A tryptophan set in a loop is the most distinctive residue of this site on immunity protein 8 of a Rhizobium polymorphic toxin system. The site also takes in strands bearing polar and aromatic side chains, and a helix with a glutamate next to a second tryptophan.

Target sequence: MVDTAHGIARRMIKLQISNIVAPDLPGDTWAIDLDAADGHEILDSHSVSFQIQFDVGPADRDWAEHFFVHVITPDGRGARGQKRKFVVLHEYSVSNLKQSLQTAVSACEKEDWEHSLVALRRRFLWEWDMPNG

Starting design, a helical minibinder of 92 residues: QFSLEDARDAFSFASFPIQTVLGKIDASSDSRSEEELNAEVKEAKELMKDDPKESLKKIRDIAKEIKEKLPLSEKERERFDKNIKNIEKILQ

Predicted structure:
Amino acid sequence: MVDTAHGIARRMIKLQISNIVAPDLPGDTWAIDLDAADGHEILDSHSVSFQIQFDVGPADRDWAEHFFVHVITPDGRGARGQKRKFVVLHEYSVSNLKQSLQTAVSACEKEDWEHSLVALRRRFLWEWDMPNG
Amino acid sequence: QFSLEDARDAFSFASFPIQTVLGKIDASSDSRSEEELNAEVKEAKELMKDDPKESLKKIRDIAKEIKEKLPLSEKERERFDKNIKNIEKILQ
Repeated sequence: MVDTAHGIARRMIKLQISNIVAPDLPGDTWAIDLDAADGHEILDSHSVSFQIQFDVGPADRDWAEHFFVHVITPDGRGARGQKRKFVVLHEYSVSNLKQSLQTAVSACEKEDWEHSLVALRRRFLWEWDMPNG
Repeated sequence: QFSLEDARDAFSFASFPIQTVLGKIDASSDSRSEEELNAEVKEAKELMKDDPKESLKKIRDIAKEIKEKLPLSEKERERFDKNIKNIEKILQ
């Protein structure tokens, strides 16, 4: 995790993802459990375009910030919105979403929360960056 | 001028703080049950496909009701205010 040639100190914070919901998907459940074998019912896993929301915060704290991102496959084409951010999956599955989100969030782990938040805001739409007209 | 995708996004942005607050509802002092409010949110969501403006009006009105009747923290109140303003801008 350290970019320095020294390799002595590792001071990147760990981030945790929680409370993932997909309000655009059909059905009664909004929550996505990244550890579950079953996920939301998807008619065509090779052609998806839907929003998820989730929390990210330091793994050793009891608070988090809220983010939005659109999950798309190449065939599903992201719907145009003014400030949408995207996670691209070749095929939708809970496993693929889990791997992609964890990889993206891990890439945002920096020396402290403020730097991590800057990185997160580049990849995901932060609640407080939402357009207001 | 009116964008379906902006309307869908605004609905989603507003529904987040509503769902968060509804998950905290204590039945001891509520004028409406969590179950009843959740049903109204679902109805508003289903309306988005057929009547996006009415869907936005409904979720905005739910947000206003919660803001008026439930004790919200300063941060929660800011979330509600921002989302209500965003919806009203889209509906202009």

Every structure and binding outcome here is a computer prediction, with nothing measured at the bench.

## Candidate 1: position 13

F13→V, in binder helix 1, sends computed binding down sharply. The phenylalanine rests against a hydrophobic cluster on the target, F68, L125 and M130, whereas the valine variant cannot be placed reliably. Valine is probably too short to fill the space the ring occupies, and F13 stays.

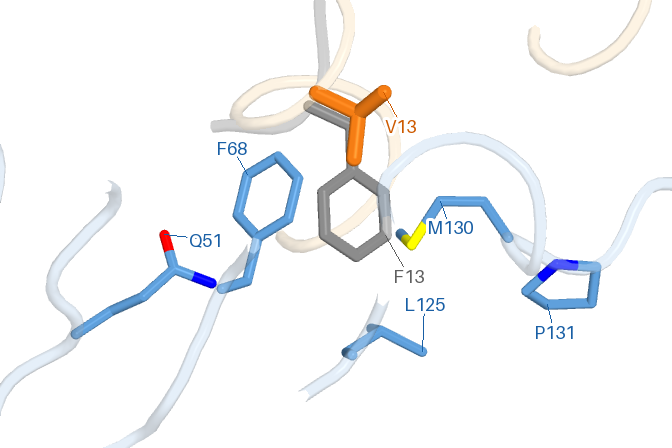
F13→V near target F68, L125 and M130, with the old side chain gray, the new one orange and target residues blue. Here and below, any dashes link polar atoms that lie close in one sampled model; the text goes by what most predictions agree on, which may be fewer bonds.

## Candidate 2: position 75

K75→R, in helix 4, underperforms in silico and is dropped. Both side chains lie against target W128, but only lysine makes the salt bridge to target E65, and some contacts elsewhere disappear too. The charge is unchanged, so arginine's broader tip may fit less well.

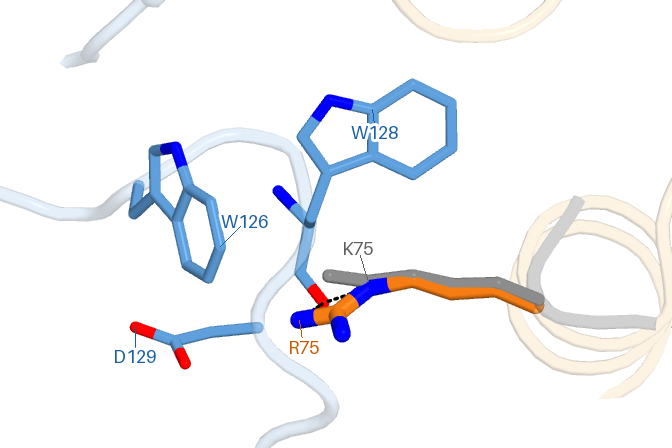
K75→R near target W126, W128 and D129, with the old binder overlaid on the new pose.

## Candidate 3: positions 15, 42 and 79

With S15→D + K42→N + R79→K, predicted affinity decreases, and none is kept. In helix 1, D15 finds no stable partner where serine grazed target Q53. In helix 2, neutral N42 gives up the salt bridge to target D28. In helix 4, K79 still pairs with target E127 and also reaches M130. The cost cannot be assigned to any one mutation.

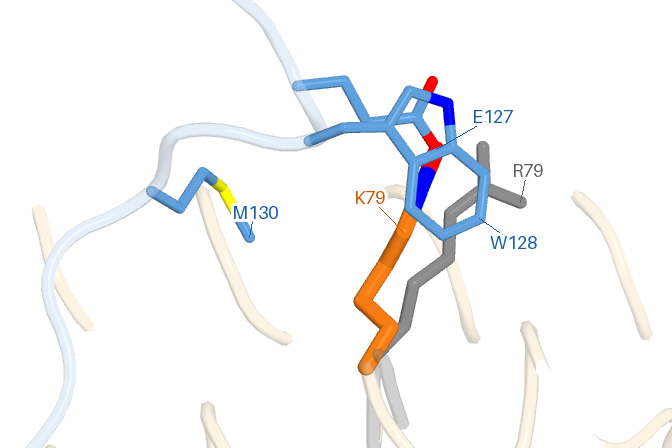
R79→K near target E127, W128 and M130, with the old binder overlaid on the new pose.

## Candidate 4: positions 13, 16 and 89

F13→W + F16→Q + K89→Q underperforms badly in silico and is discarded. No dependable complex emerges. Tryptophan may crowd the cluster around target F68, Q16 removes the ring lying against target H66 and E127, and Q89 alters a helix 4 contact with target G133, but their effects are not separable.

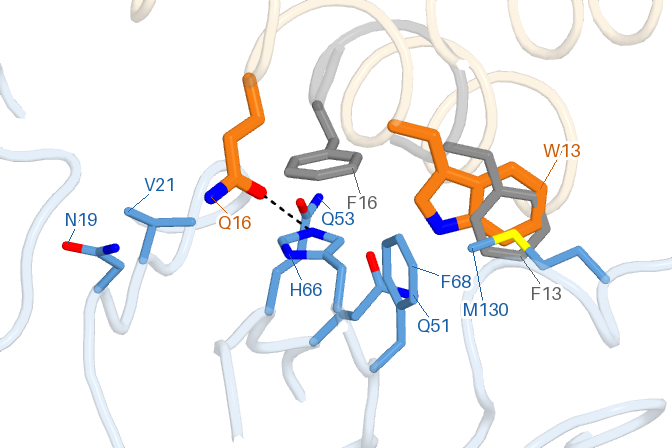
F13→W + F16→Q near target Q53, H66, F68 and M130.

## Candidate 5: position 16

F16→Y outperforms the starting sequence in silico and becomes the working design. This helix 1 ring still lies against target H66 and E127, while binder Q19 loses touch with target W30. A hydroxyl might suit such polar neighbours, but no new hydrogen bond appears to explain the gain.

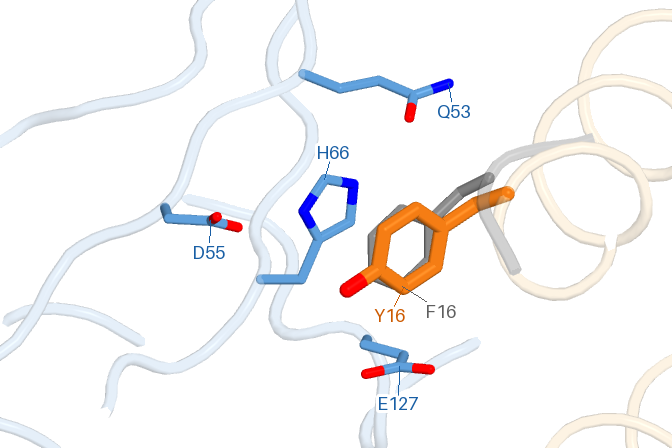
F16→Y near target Q53, D55, H66 and E127.

## Candidate 6: positions 5, 9 and 79

E5→R + D9→L + R79→G brings a large decrease in predicted affinity and is rejected. In the working design, E5 and D9 of helix 1 sit against target R84, D9 through a salt bridge, and binder R79 pairs with target E127. The variant has no trustworthy pose, plausibly because it removes complementary charges in both regions. Glycine may also loosen helix 4.

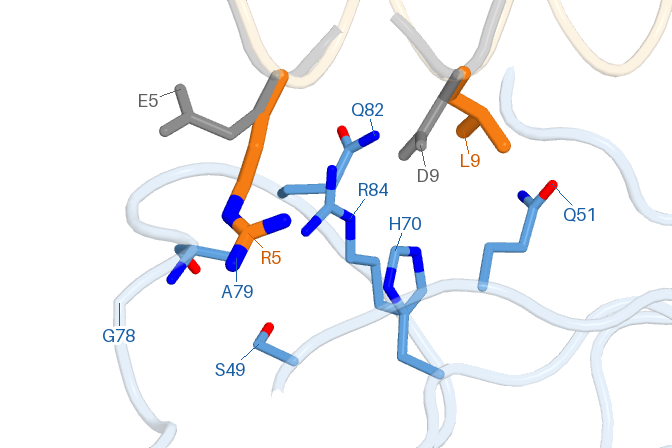
E5→R + D9→L near target A79 and R84, with the variant overlaid on the earlier pose.

## Candidate 7: position 19

On Q19→I, in helix 1, computed binding goes down steeply, so glutamine stays. It has no persistent contact at this stage, and isoleucine only brushes target V21. Elsewhere, binder E5, Y16 and K82 lose contact with target A79, E127 and M130 respectively, suggesting a wider shift that the local contacts do not explain.

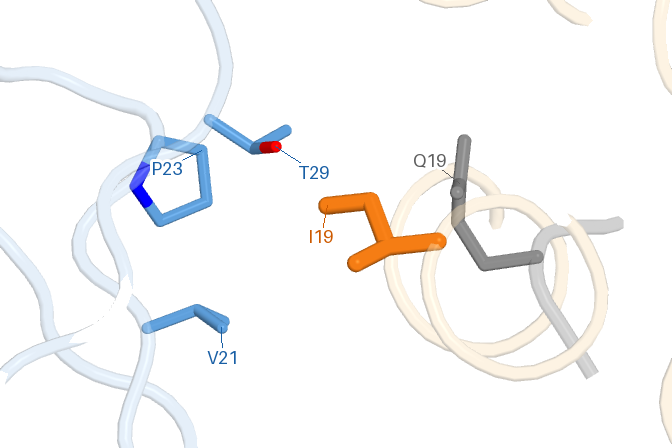
Q19→I near target V21, P23 and T29.

## Candidate 8: position 45

K45→F, in helix 2, underperforms heavily in silico and is set aside. Lysine hydrogen-bonds to the backbone of target P23 and leans on W30, the loop tryptophan. Phenylalanine offers hydrophobic surface but no side-chain donor, which may be why the variant finds no convincing binding position.

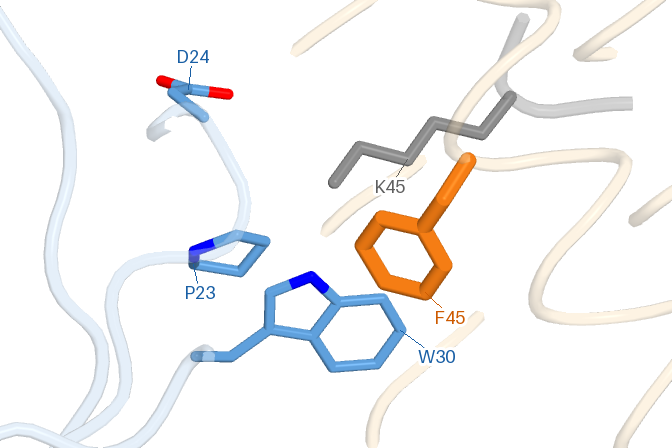
K45→F near target P23, D24 and W30.

## Candidate 9: position 78

E78→K leaves predicted affinity essentially unchanged. Either helix 4 side chain rests against target W128, so the contact probably depends on the aliphatic stalk they share more than on charge. The working design retains E78.

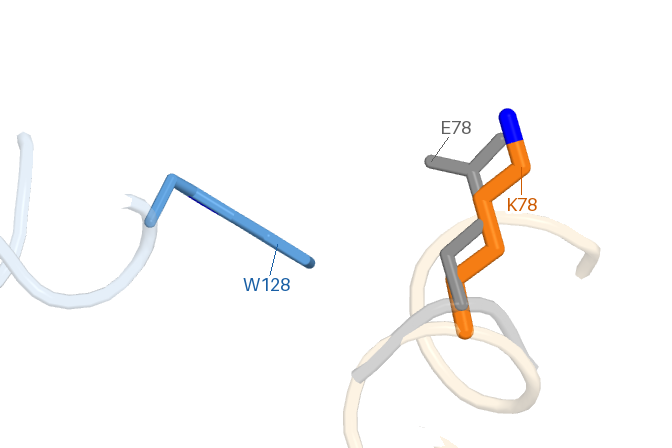
E78→K beside target W128.

## Candidate 10: position 6

D6→S, in helix 1, decreases predicted affinity greatly and is not adopted. Aspartate only skims target G81 and Q82, and serine holds no lasting contact. The binder gains contacts around target W30 while losing some with A79, E127 and W128. Losing an acid near the target's basic loop may shift the pose, though such a light contact hardly explains the size of the drop.

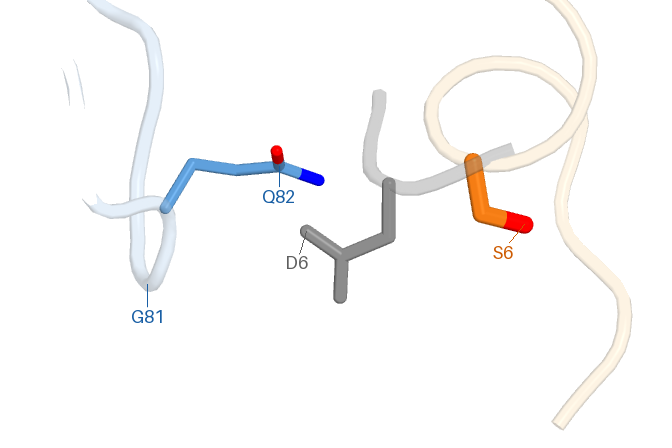
D6→S near target G81 and Q82.

## Candidate 11: position 83

With N83→R, computed binding goes up, and the mutation joins Y16 in the working design. Asparagine in helix 4 touches only target M130. Arginine keeps that contact and extends to a salt bridge with target E127, already paired with binder R79. Its added reach and charge are the likely benefit, although contacts at binder S12 and K45 also rearrange.

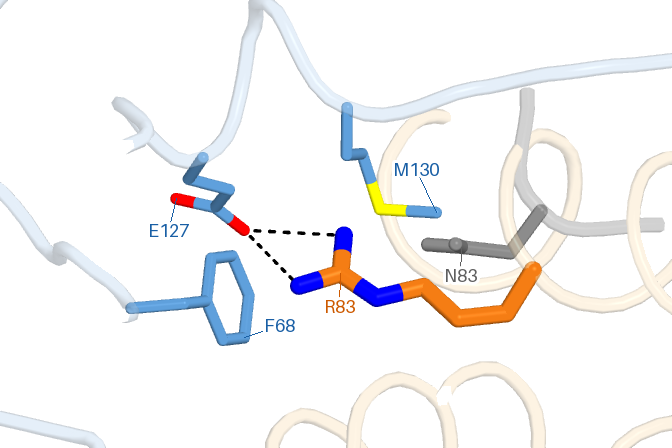
N83→R near target F68, E127 and M130.

## Candidate 12: positions 16, 19 and 45

Y16→F + Q19→I + K45→F underperforms by a wide margin in silico and is dropped. Binder F16 trades target E127 for Q53 and F68, and both I19 and F45 meet target W30. However, lysine's hydrogen bonds to the backbone of target P23, L25 and G27 vanish, as does the salt bridge from binder E5 to target R84. The new hydrophobic contacts apparently cannot compensate, consistent with the results for Q19→I and K45→F alone.

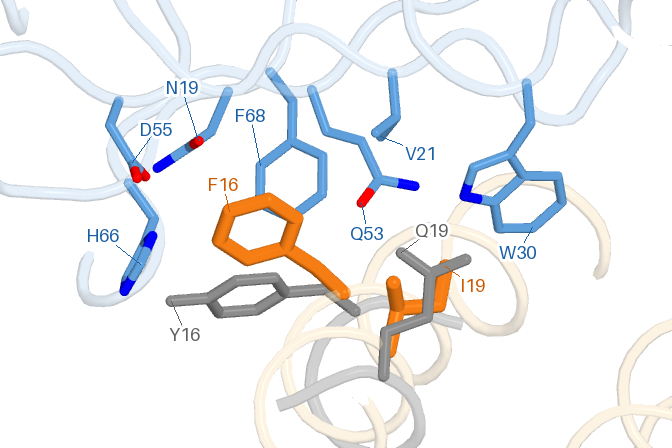
Y16→F + Q19→I near target W30, Q53, H66 and F68.

## Candidate 13: positions 16, 38 and 86

Y16→F + N38→K + N86→Y increases predicted affinity, and all three are carried forward. The restored F16 keeps target H66 and E127. In helix 2, K38 reaches target W30, where asparagine had no regular partner. In helix 4, Y86 meets target M130 and P131 as asparagine did, now with a ring suited to those nonpolar side chains. Extra buried surface may be responsible, but no mutation earns individual credit.

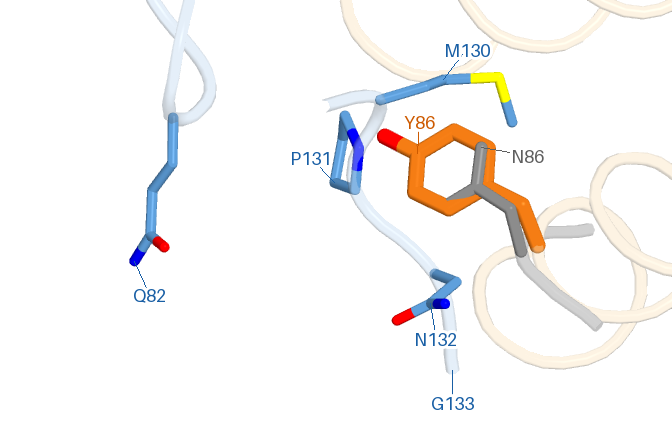
N86→Y near target M130, P131, N132 and G133.

## Candidate 14: position 79

After R79→N, computed binding goes down markedly, so arginine remains. Asparagine still touches target W128, but offers E127 only a hydrogen bond in place of a salt bridge. Distant contacts with target W30 and R84 are lost as well. This position seems to need a long, positive side chain.

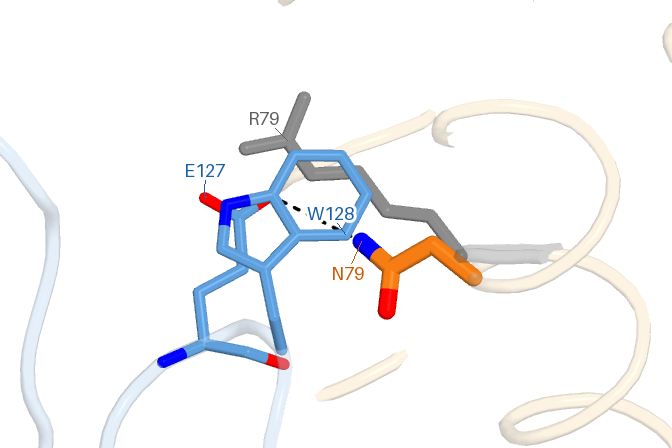
R79→N near target E127 and W128, with the old binder overlaid on the new pose.

## Candidate 15: positions 5, 9 and 15

E5→D + D9→E + S15→L, all in helix 1, underperforms severely in silico and is discarded. D5 scarcely reaches target R84, though E9 preserves its own salt bridge there. L15 still touches target W30 but lacks the backbone hydrogen bond seen with serine. Since the charges are conserved, side-chain length or bulk is the likelier problem.

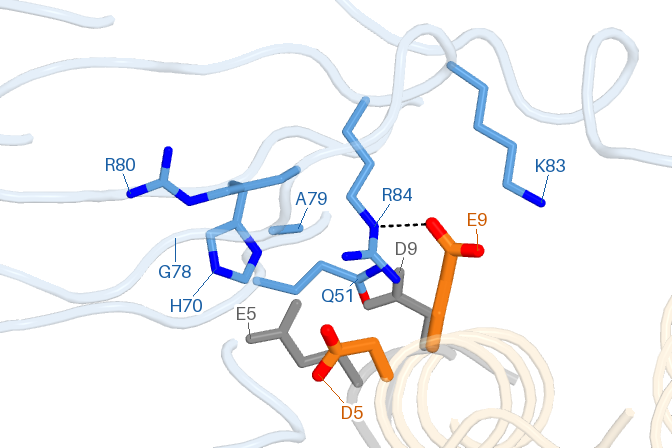
E5→D + D9→E near target A79, R80 and R84.

## Candidate 16: position 5

With E5→D alone, computed binding holds about level, and E5 is retained. Here aspartate keeps both the salt bridge and the backbone hydrogen bond to target R84, and adds contacts with target A79 and R80. The previous loss therefore probably involves D9→E, S15→L or the combination.

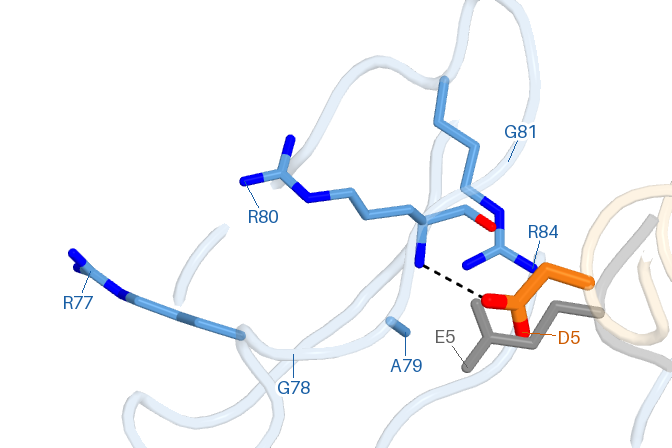
E5→D near target A79, R80 and R84.

## Candidate 17: position 5

For E5→Q, predicted affinity decreases, and glutamate again stays. Glutamine lies against target R84 without the salt bridge or backbone hydrogen bond, although binder D6 picks up a salt bridge to that arginine. With aspartate tolerated, negative charge appears to matter more here than exact length.

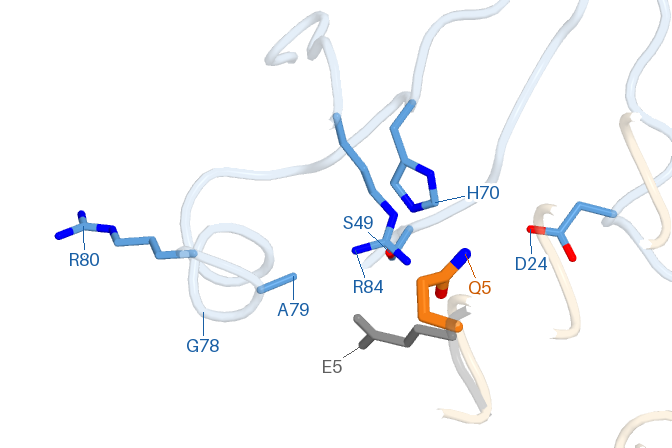
E5→Q near target A79, R80 and R84.

## Candidate 18: position 15

S15→F performs on a par with the working design in silico and is not taken up. The ring spreads across target V21, P23 and W30, but the backbone hydrogen bond to W30 is gone. The gain and loss may roughly cancel.

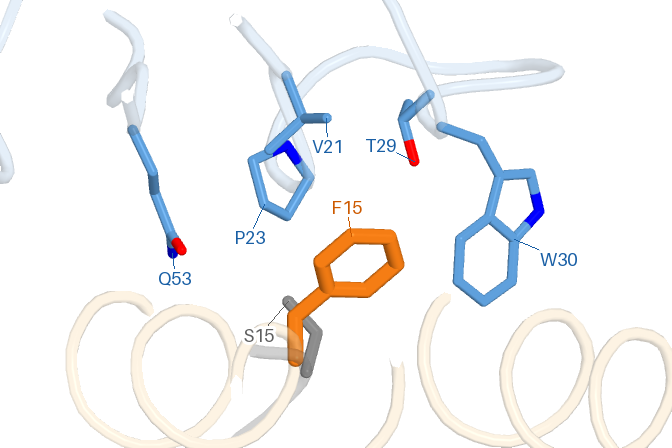
S15→F near target V21, P23 and W30.

## Candidate 19: positions 45, 83 and 86

K45→Y + R83→Q + Y86→E drives computed binding far down and is rejected. The variant cannot be docked with confidence. It removes the amine that binds the backbone of target P23, L25 and G27, neutralizes a partner of target E127, and puts an acid where a ring covered target M130 and P131. Any of these could contribute.

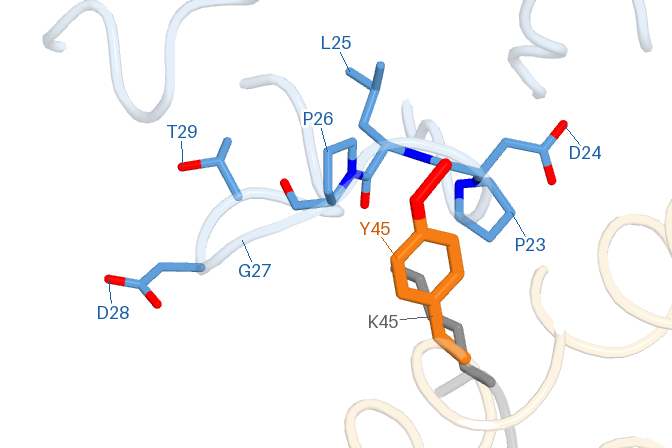
K45→Y beside target residues P23 through T29.

## The final design

Candidate 13 is the best overall. It differs from the start by N38→K + N83→R + N86→Y, and its predicted affinity is far higher, with a confidently modelled interface.

Final sequence: QFSLEDARDAFSFASFPIQTVLGKIDASSDSRSEEELKAEVKEAKELMKDDPKESLKKIRDIAKEIKEKLPLSEKERERFDKRIKYIEKILQ

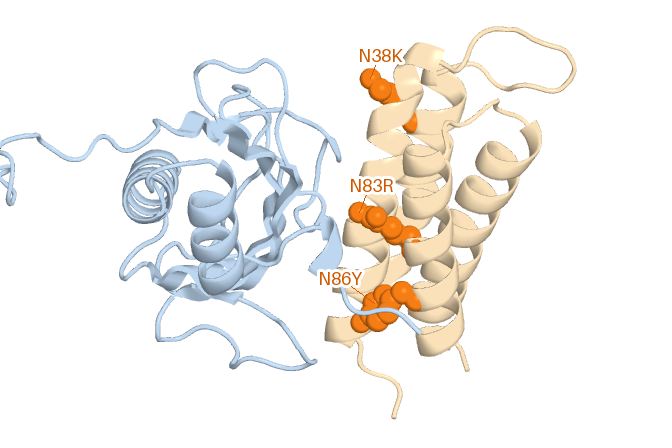
The final complex, with the target pale blue, the binder pale orange and side chains that differ from the start as orange spheres.

## What this target wants

On binder helix 1, the predictions favor phenylalanine at 13 against target F68, L125 and M130, and phenylalanine or tyrosine at 16 against target H66 and E127. They also favor acids at 5 and 9 facing target R84, with binder D6 and Q19 left in place.

On helix 2, they favor lysine at 45 to donate hydrogen bonds to the target's loop backbone, while K38 joins the residues gathered around target W30. On helix 4, they favor arginines at 79 and 83 paired with target E127, and lysine over arginine at 75. Y86 covers target M130 and P131, though its benefit, like that of K38, is seen only in combination.

Binder position 78 tolerates a charge reversal, and 15 accepts phenylalanine. The changes predicted to be costly are shrinking F13, neutralizing E5, D6 or R79, and making Q19 or K45 hydrophobic, even with the target's loop tryptophan close by.